Q: The target is bacterial dephospho-CoA kinase: MLTVGLTGGIGSGKSTVSDLFSNLGVPIIDTDLISHRLLEPDQSGYEKVVAHFGDKLLGKNQQIDRRQLRRVVFNDEAEKLWLEATLHPIIYRQTQQQMEQLKATDYVIVVIPLLFETDFRALLDRILVIDCCPETQIRRLTARDHIDLNLARLMLAQQWTNEARLERADDVIHNGSDLDIDLDQQVAKLHHKYLLLAA

The starting design is an 80-residue minibinder: QSPEELLEEAIEIGRRLAGDDEELYEEFVEFVRNRFDNGGPFNRFEVAMMLLDFFGDDDDDDDDDDLSWFFFWIFLRRNR

Predicted complex (target, then binder):
């Protein structure tokens, strides 16, 4: 089974691209969804976090107050390091387990928002990058997502540059402007390519 | 940019993002001022995280991104 990592910066169109692959019948593994779920009450991430921080982080219905967790970790470097070291291996292992469940599949798209900032690359045969210029990302964040312009600039400054991602890509989808086009055609071409590579 | 200028910028952005929600704005200003007075480094990344934590939407407008969760992951890895 061929494993294809899909990544791009904030506002680059990762969900739009992954949905197009899904509409062609391609399995999608979403590591962002995995990371959200692992803090649910019946998950191993929840158990470890509650055991470490205690019941003071629990809100109503025994759910972890994610905002309070972020604030505690924001103010304490030791807790930040602990949380990263605890959660990342769980996300990595669950991603591997979902891949193993798909062994009768030609290829899989694995959505990894921080692909180059993490060690997930070792799980992947190919890296697909969404090419989106900073101006378009800012326009989407400010116009569509109602993010303040200065906040949007601060957020983009914290990620790898588009150029740095493109240097590491095996494949590219262009989603830089309204004139750049036909994501359907680009996805269809890549779909054919990945079926051939998987054969 | 001085820490005092960054604090003023953070409060100004918070004013715009809070809109008519005075209680949220006052809570944010108290949090930021406390961080400025008693915290460690006060830099542009930390200001972005505080703004997103108070005024970000965890579950809407995120066809592609959960912005609060995405930046939390960047924060966790920033010193690695």
């Amino acid at each position: 089974m061929l494993t294809v990592g899909l990544t791009g910066g904030i506002g680059s169109g990762k969900s739009t691209v992954s949905d197009l692959f899904s509409n062609l019948g391609v399995p999608i593994i979403d590591t962002d969804l995995i990371s959200h779920r692992l803090l649910e009450p019946d998950q191993s991430g929840y158990e470890k976090v509650v055991a470490h921080f205690g019941d003071k982080l629990l809100g109503k219905n025994q759910q972890i107050d994610r905002r309070q967790l972020r604030r505690v970790v924001f103010n304490d470097e030791a807790e930040k390091l602990w949380l990263e070291a605890t959660l990342h291996p769980i996300i990595y292992r669950q991603t591997q387990q979902q891949m193993e469940q798909l062994k009768a599949t030609d290829y899989v798209i694995v959505v990894i928002p921080l692909l180059f900032e993490t060690d997930f690359r070792a799980l992947l045969d190919r890296i697909l990058v969404i090419d989106c210029c900073p101006e378009t990302q800012i326009r989407r964040l400010t116009a569509r997502d109602h993010i303040d312009l200065n906040l949007a600039r601060l957020m983009l400054a914290q990620q790898w540059t588009n150029e740095a991602r493109l240097e590491r890509a095996d494949d590219v989808i262009h989603n830089g402007s309204d004139l750049d086009i036909d994501l359907d055609q680009q996805v269809a071409k890549l779909h054919h390519k990945y079926l051939l590579l998987a054969a | 940019q001085s820490p005092e200028e960054l604090l003023e910028e953070a409060i100004e952005i918070g004013r715009r993002l809070a809109g008519d929600d005075e209680e949220l704005y006052e809570e944010f200003v108290e949090f930021v001022r406390n961080r400025f007075d008693n915290g460690g480094p006060f830099n542009r990344f930390e200001v972005a995280m505080m703004l997103l934590d108070f005024f970000g939407d965890d579950d809407d407008d995120d066809d592609d991104d959960d912005l609060s969760w995405f930046f939390f992951w960047i924060f966790l890895r920033r010193n690695r």

How does it sit?

A: The binder's fourth helix lays an aromatic stretch, W69 to F75, against target residues including I10, V73, L83, L114 and M155. Its third helix meets the target's F74, L151, L154 and Q158, while binder D53 pairs with target arginines R67, R70 and R71. All structures and outcomes here come from computation, and no affinity has been measured.

Q: Is the predicted interaction likely to be reinforced by I13T/R35Q/F71M?

A: No, it is likely left as is. Binder T13 only grazes the target, and Q35 trades contact with target F74 for a hydrogen bond to target N75. In helix 4, M71 keeps the target's M155 and Q158 but loses I10. The starting sequence remains the working design.

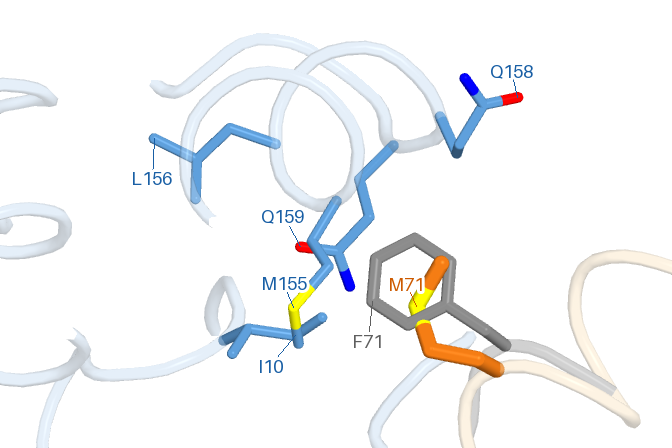
F71M near target I10, M155 and Q158, with the old side chain gray, the new one orange and target residues blue. Only one of the repeated predictions is pictured each time, with dashes for its possible hydrogen bonds; the description keeps to bonds found in a majority of the models.

Q: Can I order F75W without worrying about losing predicted binding?

A: Yes, predicted binding improves. The helix 4 tryptophan meets the same target V73, F74 and K80 as the phenylalanine, though a backbone hydrogen bond to K80 goes. Its larger ring may cover this patch more fully. Binder R78 also gains a hydrogen bond to target Q158's backbone. F75W enters the working design.

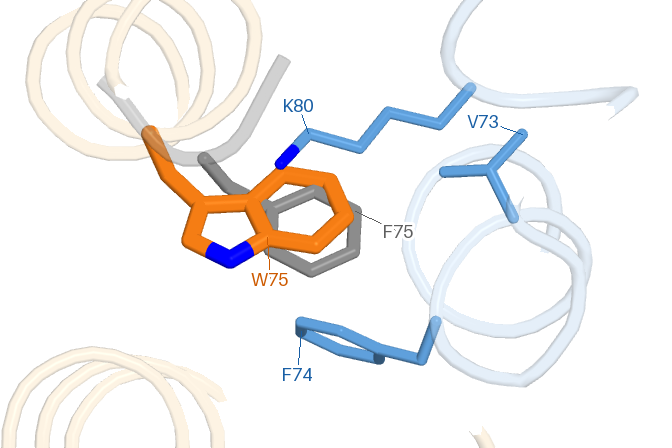
F75W beside target V73, F74 and K80.

Q: Would R16Q/R44P/F45L give me a better predicted binder than I have now?

A: Yes, a better one is expected. Binder Q16 has no lasting target contact, and P44 only brushes target L154, which the arginine rested against. In helix 3, L45 keeps contact with target Q158 and adds a hydrogen bond to it through its own backbone. The credit cannot be divided, and all three are carried forward.

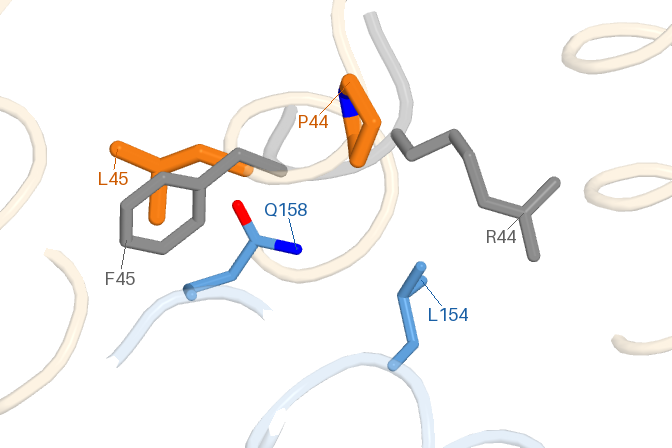
R44P and F45L with target L154 and Q158.

Q: What's the computed binding verdict on A48V/D57G/L67I?

A: Favorable: stronger predicted binding. In helix 3, alanine reached only target L154, whereas V48 also meets L151 and M155, plausibly filling a hydrophobic gap. Binder I67 shifts from target I147 and M155 to I10 and R144, and loop position 57 stays clear of the target. None is isolated, and all three join the working design.

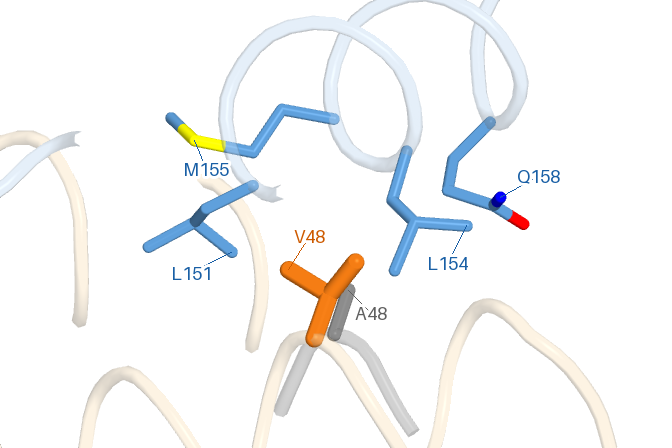
A48V among target L151, L154 and M155.

Q: Is the modelled interaction likely to be reinforced by D61H/F70S/I74W?

A: No, it is likely undermined severely. Binder F70 sat among target I10, P113, L114 and Q159, and serine gives up all that for a hydrogen bond to target D32. Binder W74 keeps target L114 and adds E117, while H61 skims target H36. Losing the ring's packing is the likeliest cause, though not an isolated one. The set is dropped.

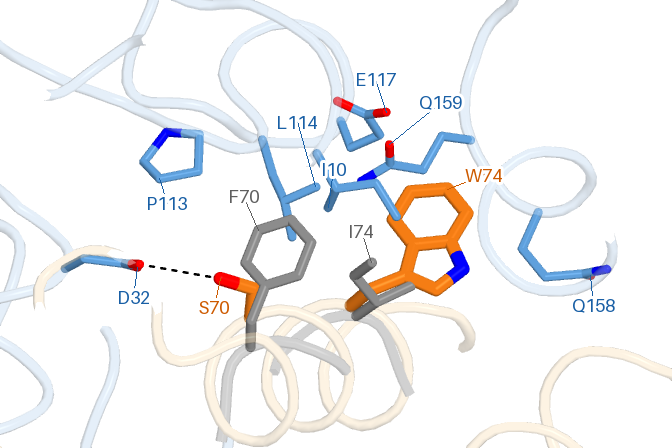
F70S and I74W with target I10, D32, P113, L114 and E117.

Q: Can I order R78N without risking predicted binding?

A: Yes, it should hold steady. This residue in the binder's tail keeps its backbone hydrogen bond to target K80 but loses those to target Q158, which therefore seem dispensable. With nothing gained, R78 stays.

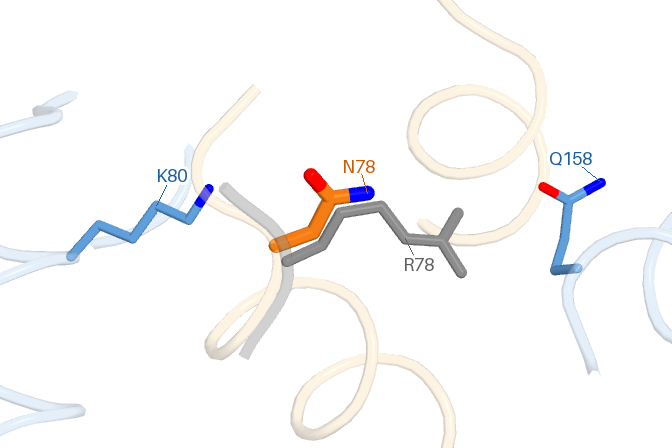
R78N with target K80 and Q158.

Q: Would ordering L45Y/F54I give me a better predicted binder?

A: No, a worse one is predicted. Binder Y45 still touches target Q158, now hydrogen bonding to that residue's backbone, and position 54 remains marginal. Elsewhere, binder F70 loses target L114 and Q159, and binder F71 loses target I10. The pair may unsettle helix 4, and neither is kept.

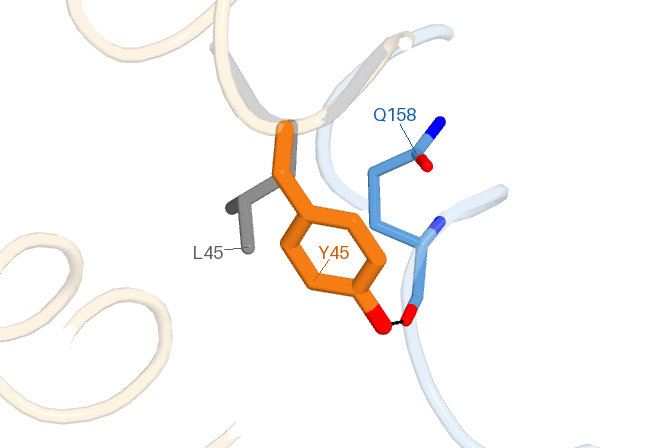
L45Y beside target Q158.

Q: What's the predicted binding verdict on D59W?

A: Indifferent: no real change is expected. This binder loop residue exchanges a salt bridge with target R70 for hydrophobic contact with target I147 and L151. The two may cancel, or neither may matter much. D59 stays.

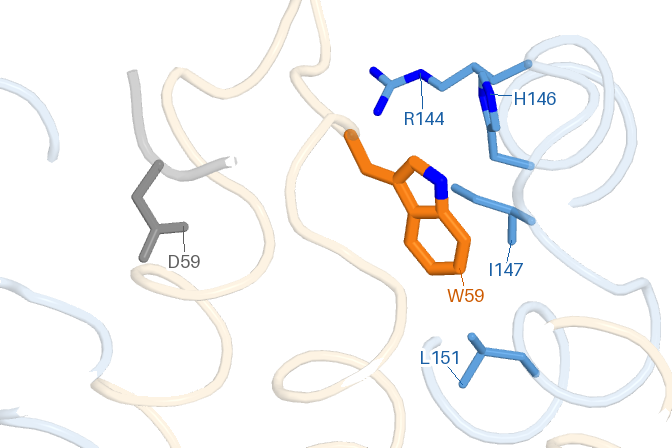
D59W near target I147 and L151, with the old binder laid onto the new pose.

Q: Is the computed interaction likely to be reinforced by F72Y?

A: No, it is likely undermined, and by a lot. In helix 4, tyrosine meets the same target R70, V73 and L83. Binder D59 loses its salt bridge, but D59W gave that up harmlessly, so the contacts don't explain the drop. Possibly the added hydroxyl is buried without a partner, which costs it its hydrogen bonds to water. F72 stays.

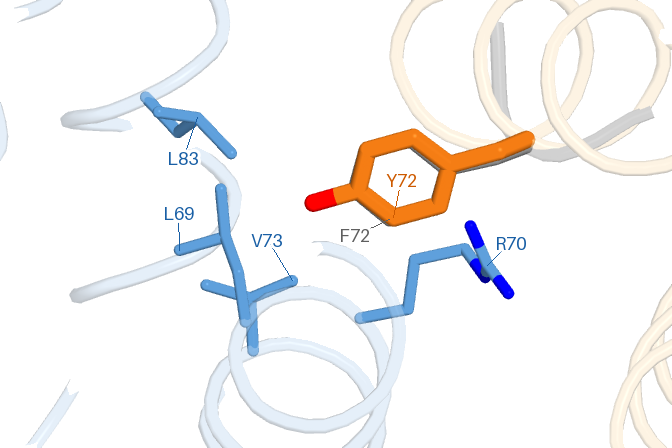
F72Y among target L69, R70, V73 and L83.

Q: Can I order L17Y/R35F/I67D without worrying about predicted binding?

A: No, it likely drops. Binder Y17 gains hydrogen bonds to target H146 and D148, but F35 loses one to target F74's backbone. Binder D67 forms a salt bridge with target R144 and meets M155 instead of I10. A charge beside those hydrophobic residues may be costly, though the blame cannot be assigned. All three are discarded.

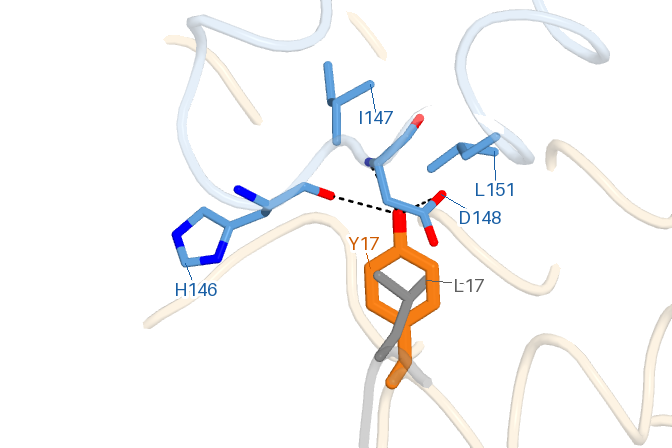
L17Y with target H146, D148 and L151.

Q: Would F54L/D66E/I74F give me a better predicted binder than the working design?

A: No, an equivalent one is expected. Binder positions 54 and 66 contribute little contact either way. The new phenylalanine in helix 4 keeps target L114 and adds E117 and Q158, while binder F71 and R78 lose their contacts with Q158, perhaps offsetting that. Nothing is carried forward.

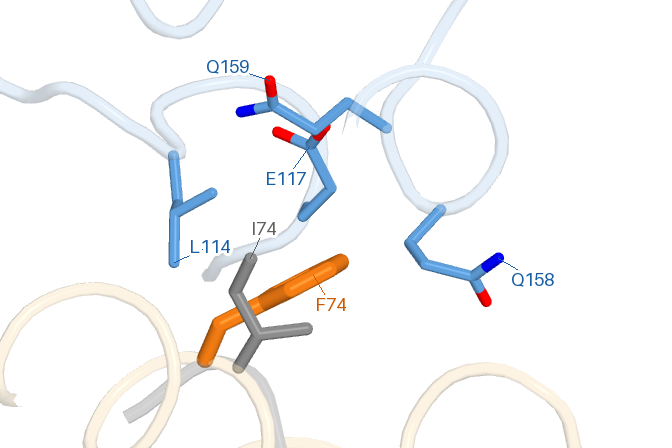
I74F with target L114, E117 and Q158.

Q: What's the modelled binding verdict on E46V/F71R?

A: Unfavorable: weaker predicted binding. Binder V46 still touches target F74, but the arginine at 71 holds none of the phenylalanine's contacts with target I10, M155 and Q158. The pose shifts, and binder F70 leaves target P113 and L114. Since methionine was tolerated at 71, the site probably wants a nonpolar side chain, although E46V may contribute. Both are dropped.

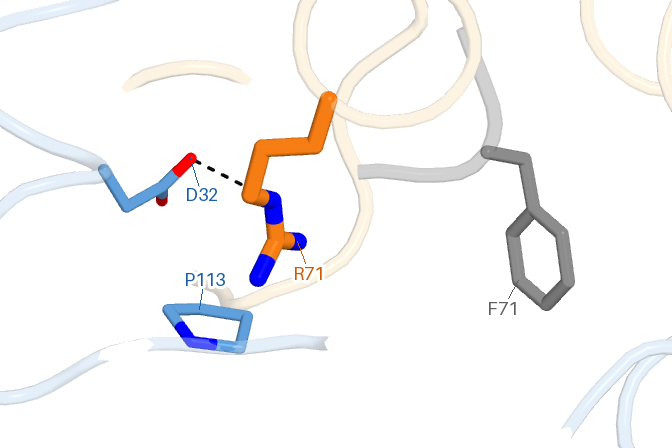
F71R near target D32 and P113, with the old binder laid onto the new pose.

Q: Is the predicted interaction likely to be reinforced by L45M?

A: No, it is likely undermined. Methionine keeps both the packing and the backbone hydrogen bond with target Q158. Binder F71 loses Q158, but that also happened in a design that held steady, so the contacts offer no clear explanation. Leucine's compact, branched shape may simply fit better, and it stays.

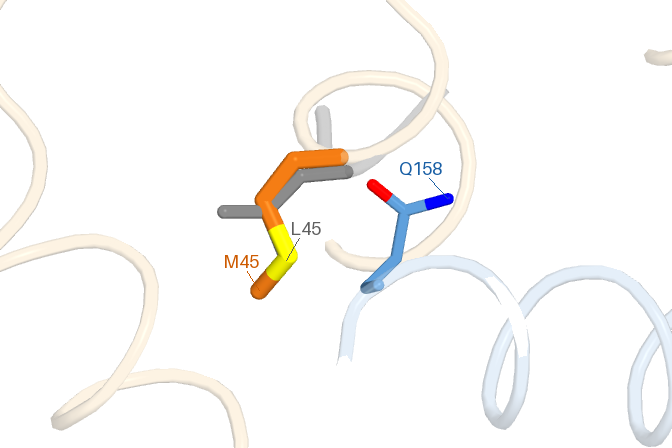
L45M beside target Q158.

Q: Can I order L17I/R77Y without fear of losing predicted binding?

A: Yes, it should improve. Binder I17 touches target D148 as leucine did. At the end of helix 4, Y77 gives up the salt bridge to target E84 but still lies against E84, keeps a hydrogen bond to H88 and adds L114 and T118. A ring with a polar tip plausibly suits this mixed surface, though it is not tested alone. Both enter the working design.

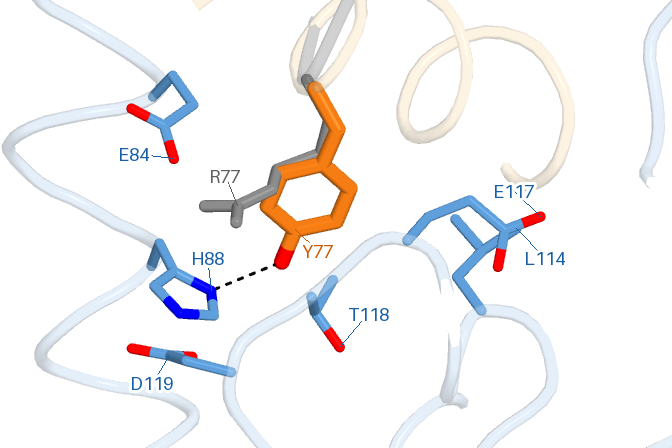
R77Y with target E84, H88, L114 and T118.

Q: Would ordering E46T give me a better predicted binder?

A: No, the prediction is for an equivalent one. In helix 3, threonine rests against target F74 as glutamate did, suggesting the charge is unnecessary. Binder F31 loses that same ring without evident cost. E46 stays.

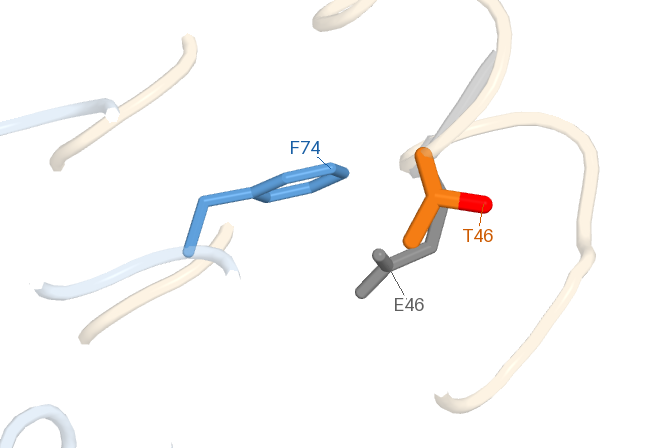
E46T beside target F74.

Q: What's the computed binding verdict on P41K/D59E/I74L?

A: Indifferent: predicted binding hardly moves. The binder's loop residue K41 gains a salt bridge with target E77 but approaches the like charge of target K80. Binder position 59 has no lasting contact before or after. Binder L74 keeps target L114 and adds Q158, while F70 and F71 lose some packing. None is kept.

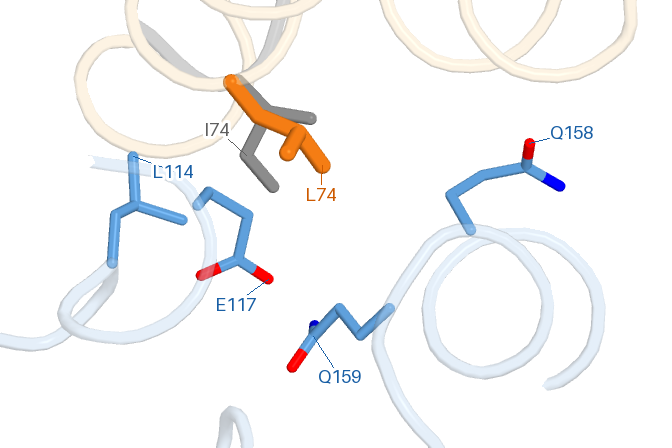
I74L with target L114 and Q158.

Q: Is the modelled interaction likely to be reinforced by S2T?

A: No, it is likely unchanged. Neither serine nor threonine engages the target from the binder's N-terminus, and the working design stays the same.

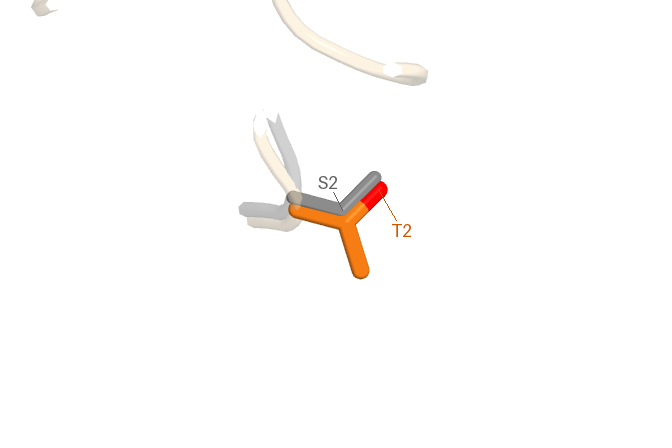
S2T, with no target residue close enough to be drawn.

Q: Can I order D64H/F70Y without worrying about predicted binding?

A: Yes, it should hold steady. Binder loop position 64 stays off the target. Binder Y70 preserves the ring's contacts with target I10, P113, L114 and Q159, and hydrogen bonds to Q159. Unlike at binder position 72, the hydroxyl finds a partner, which may be why it is tolerated. Neither substitution is adopted.

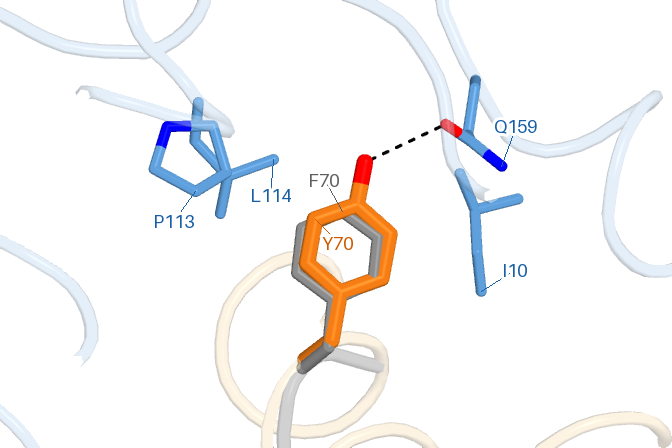
F70Y among target I10, P113, L114 and Q159.

Q: Which design comes out best overall?

A: The one carrying R16Q/L17I/R44P/F45L/A48V/D57G/L67I/F75W/R77Y. It is predicted to bind far better than the start, with a confidently modelled interface.

Its sequence is: QSPEELLEEAIEIGRQIAGDDEELYEEFVEFVRNRFDNGGPFNPLEVVMMLLDFFGGDDDDDDDDDISWFFFWIWLYRNR

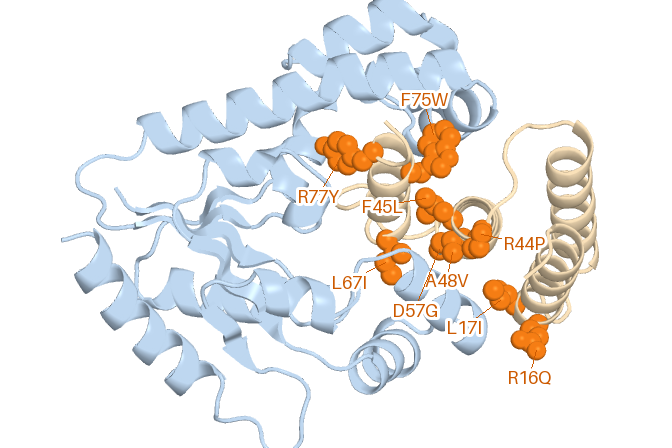
The final complex, with the target pale blue, the binder pale orange and side chains that differ from the start as orange spheres.

Q: What does this target want from a binder?

A: The predictions favor a hydrophobic, aromatic face on helix 4. That means a ring at binder position 70 against target I10, P113 and L114, a nonpolar residue at 71 by target M155, phenylalanine at 72 against target V73 and L83, and tryptophan at 75 over target F74 and K80. Binder W69, W73 and L76 complete this face but were never varied.

Favored as parts of combined substitutions are binder Y77 by target H88 and T118, L45 at target Q158, V48 among target L151, L154 and M155, and I67 by target I10. Binder position 74 accepts isoleucine, leucine or phenylalanine, and the changes at 46, 59 and 78 that were tested alone make little difference.

The predictions argue most clearly against tyrosine at binder position 72 and methionine at 45. With less certainty, because other substitutions came along, they also disfavor serine at 70, tyrosine at 45 and charged side chains at 67 or 71.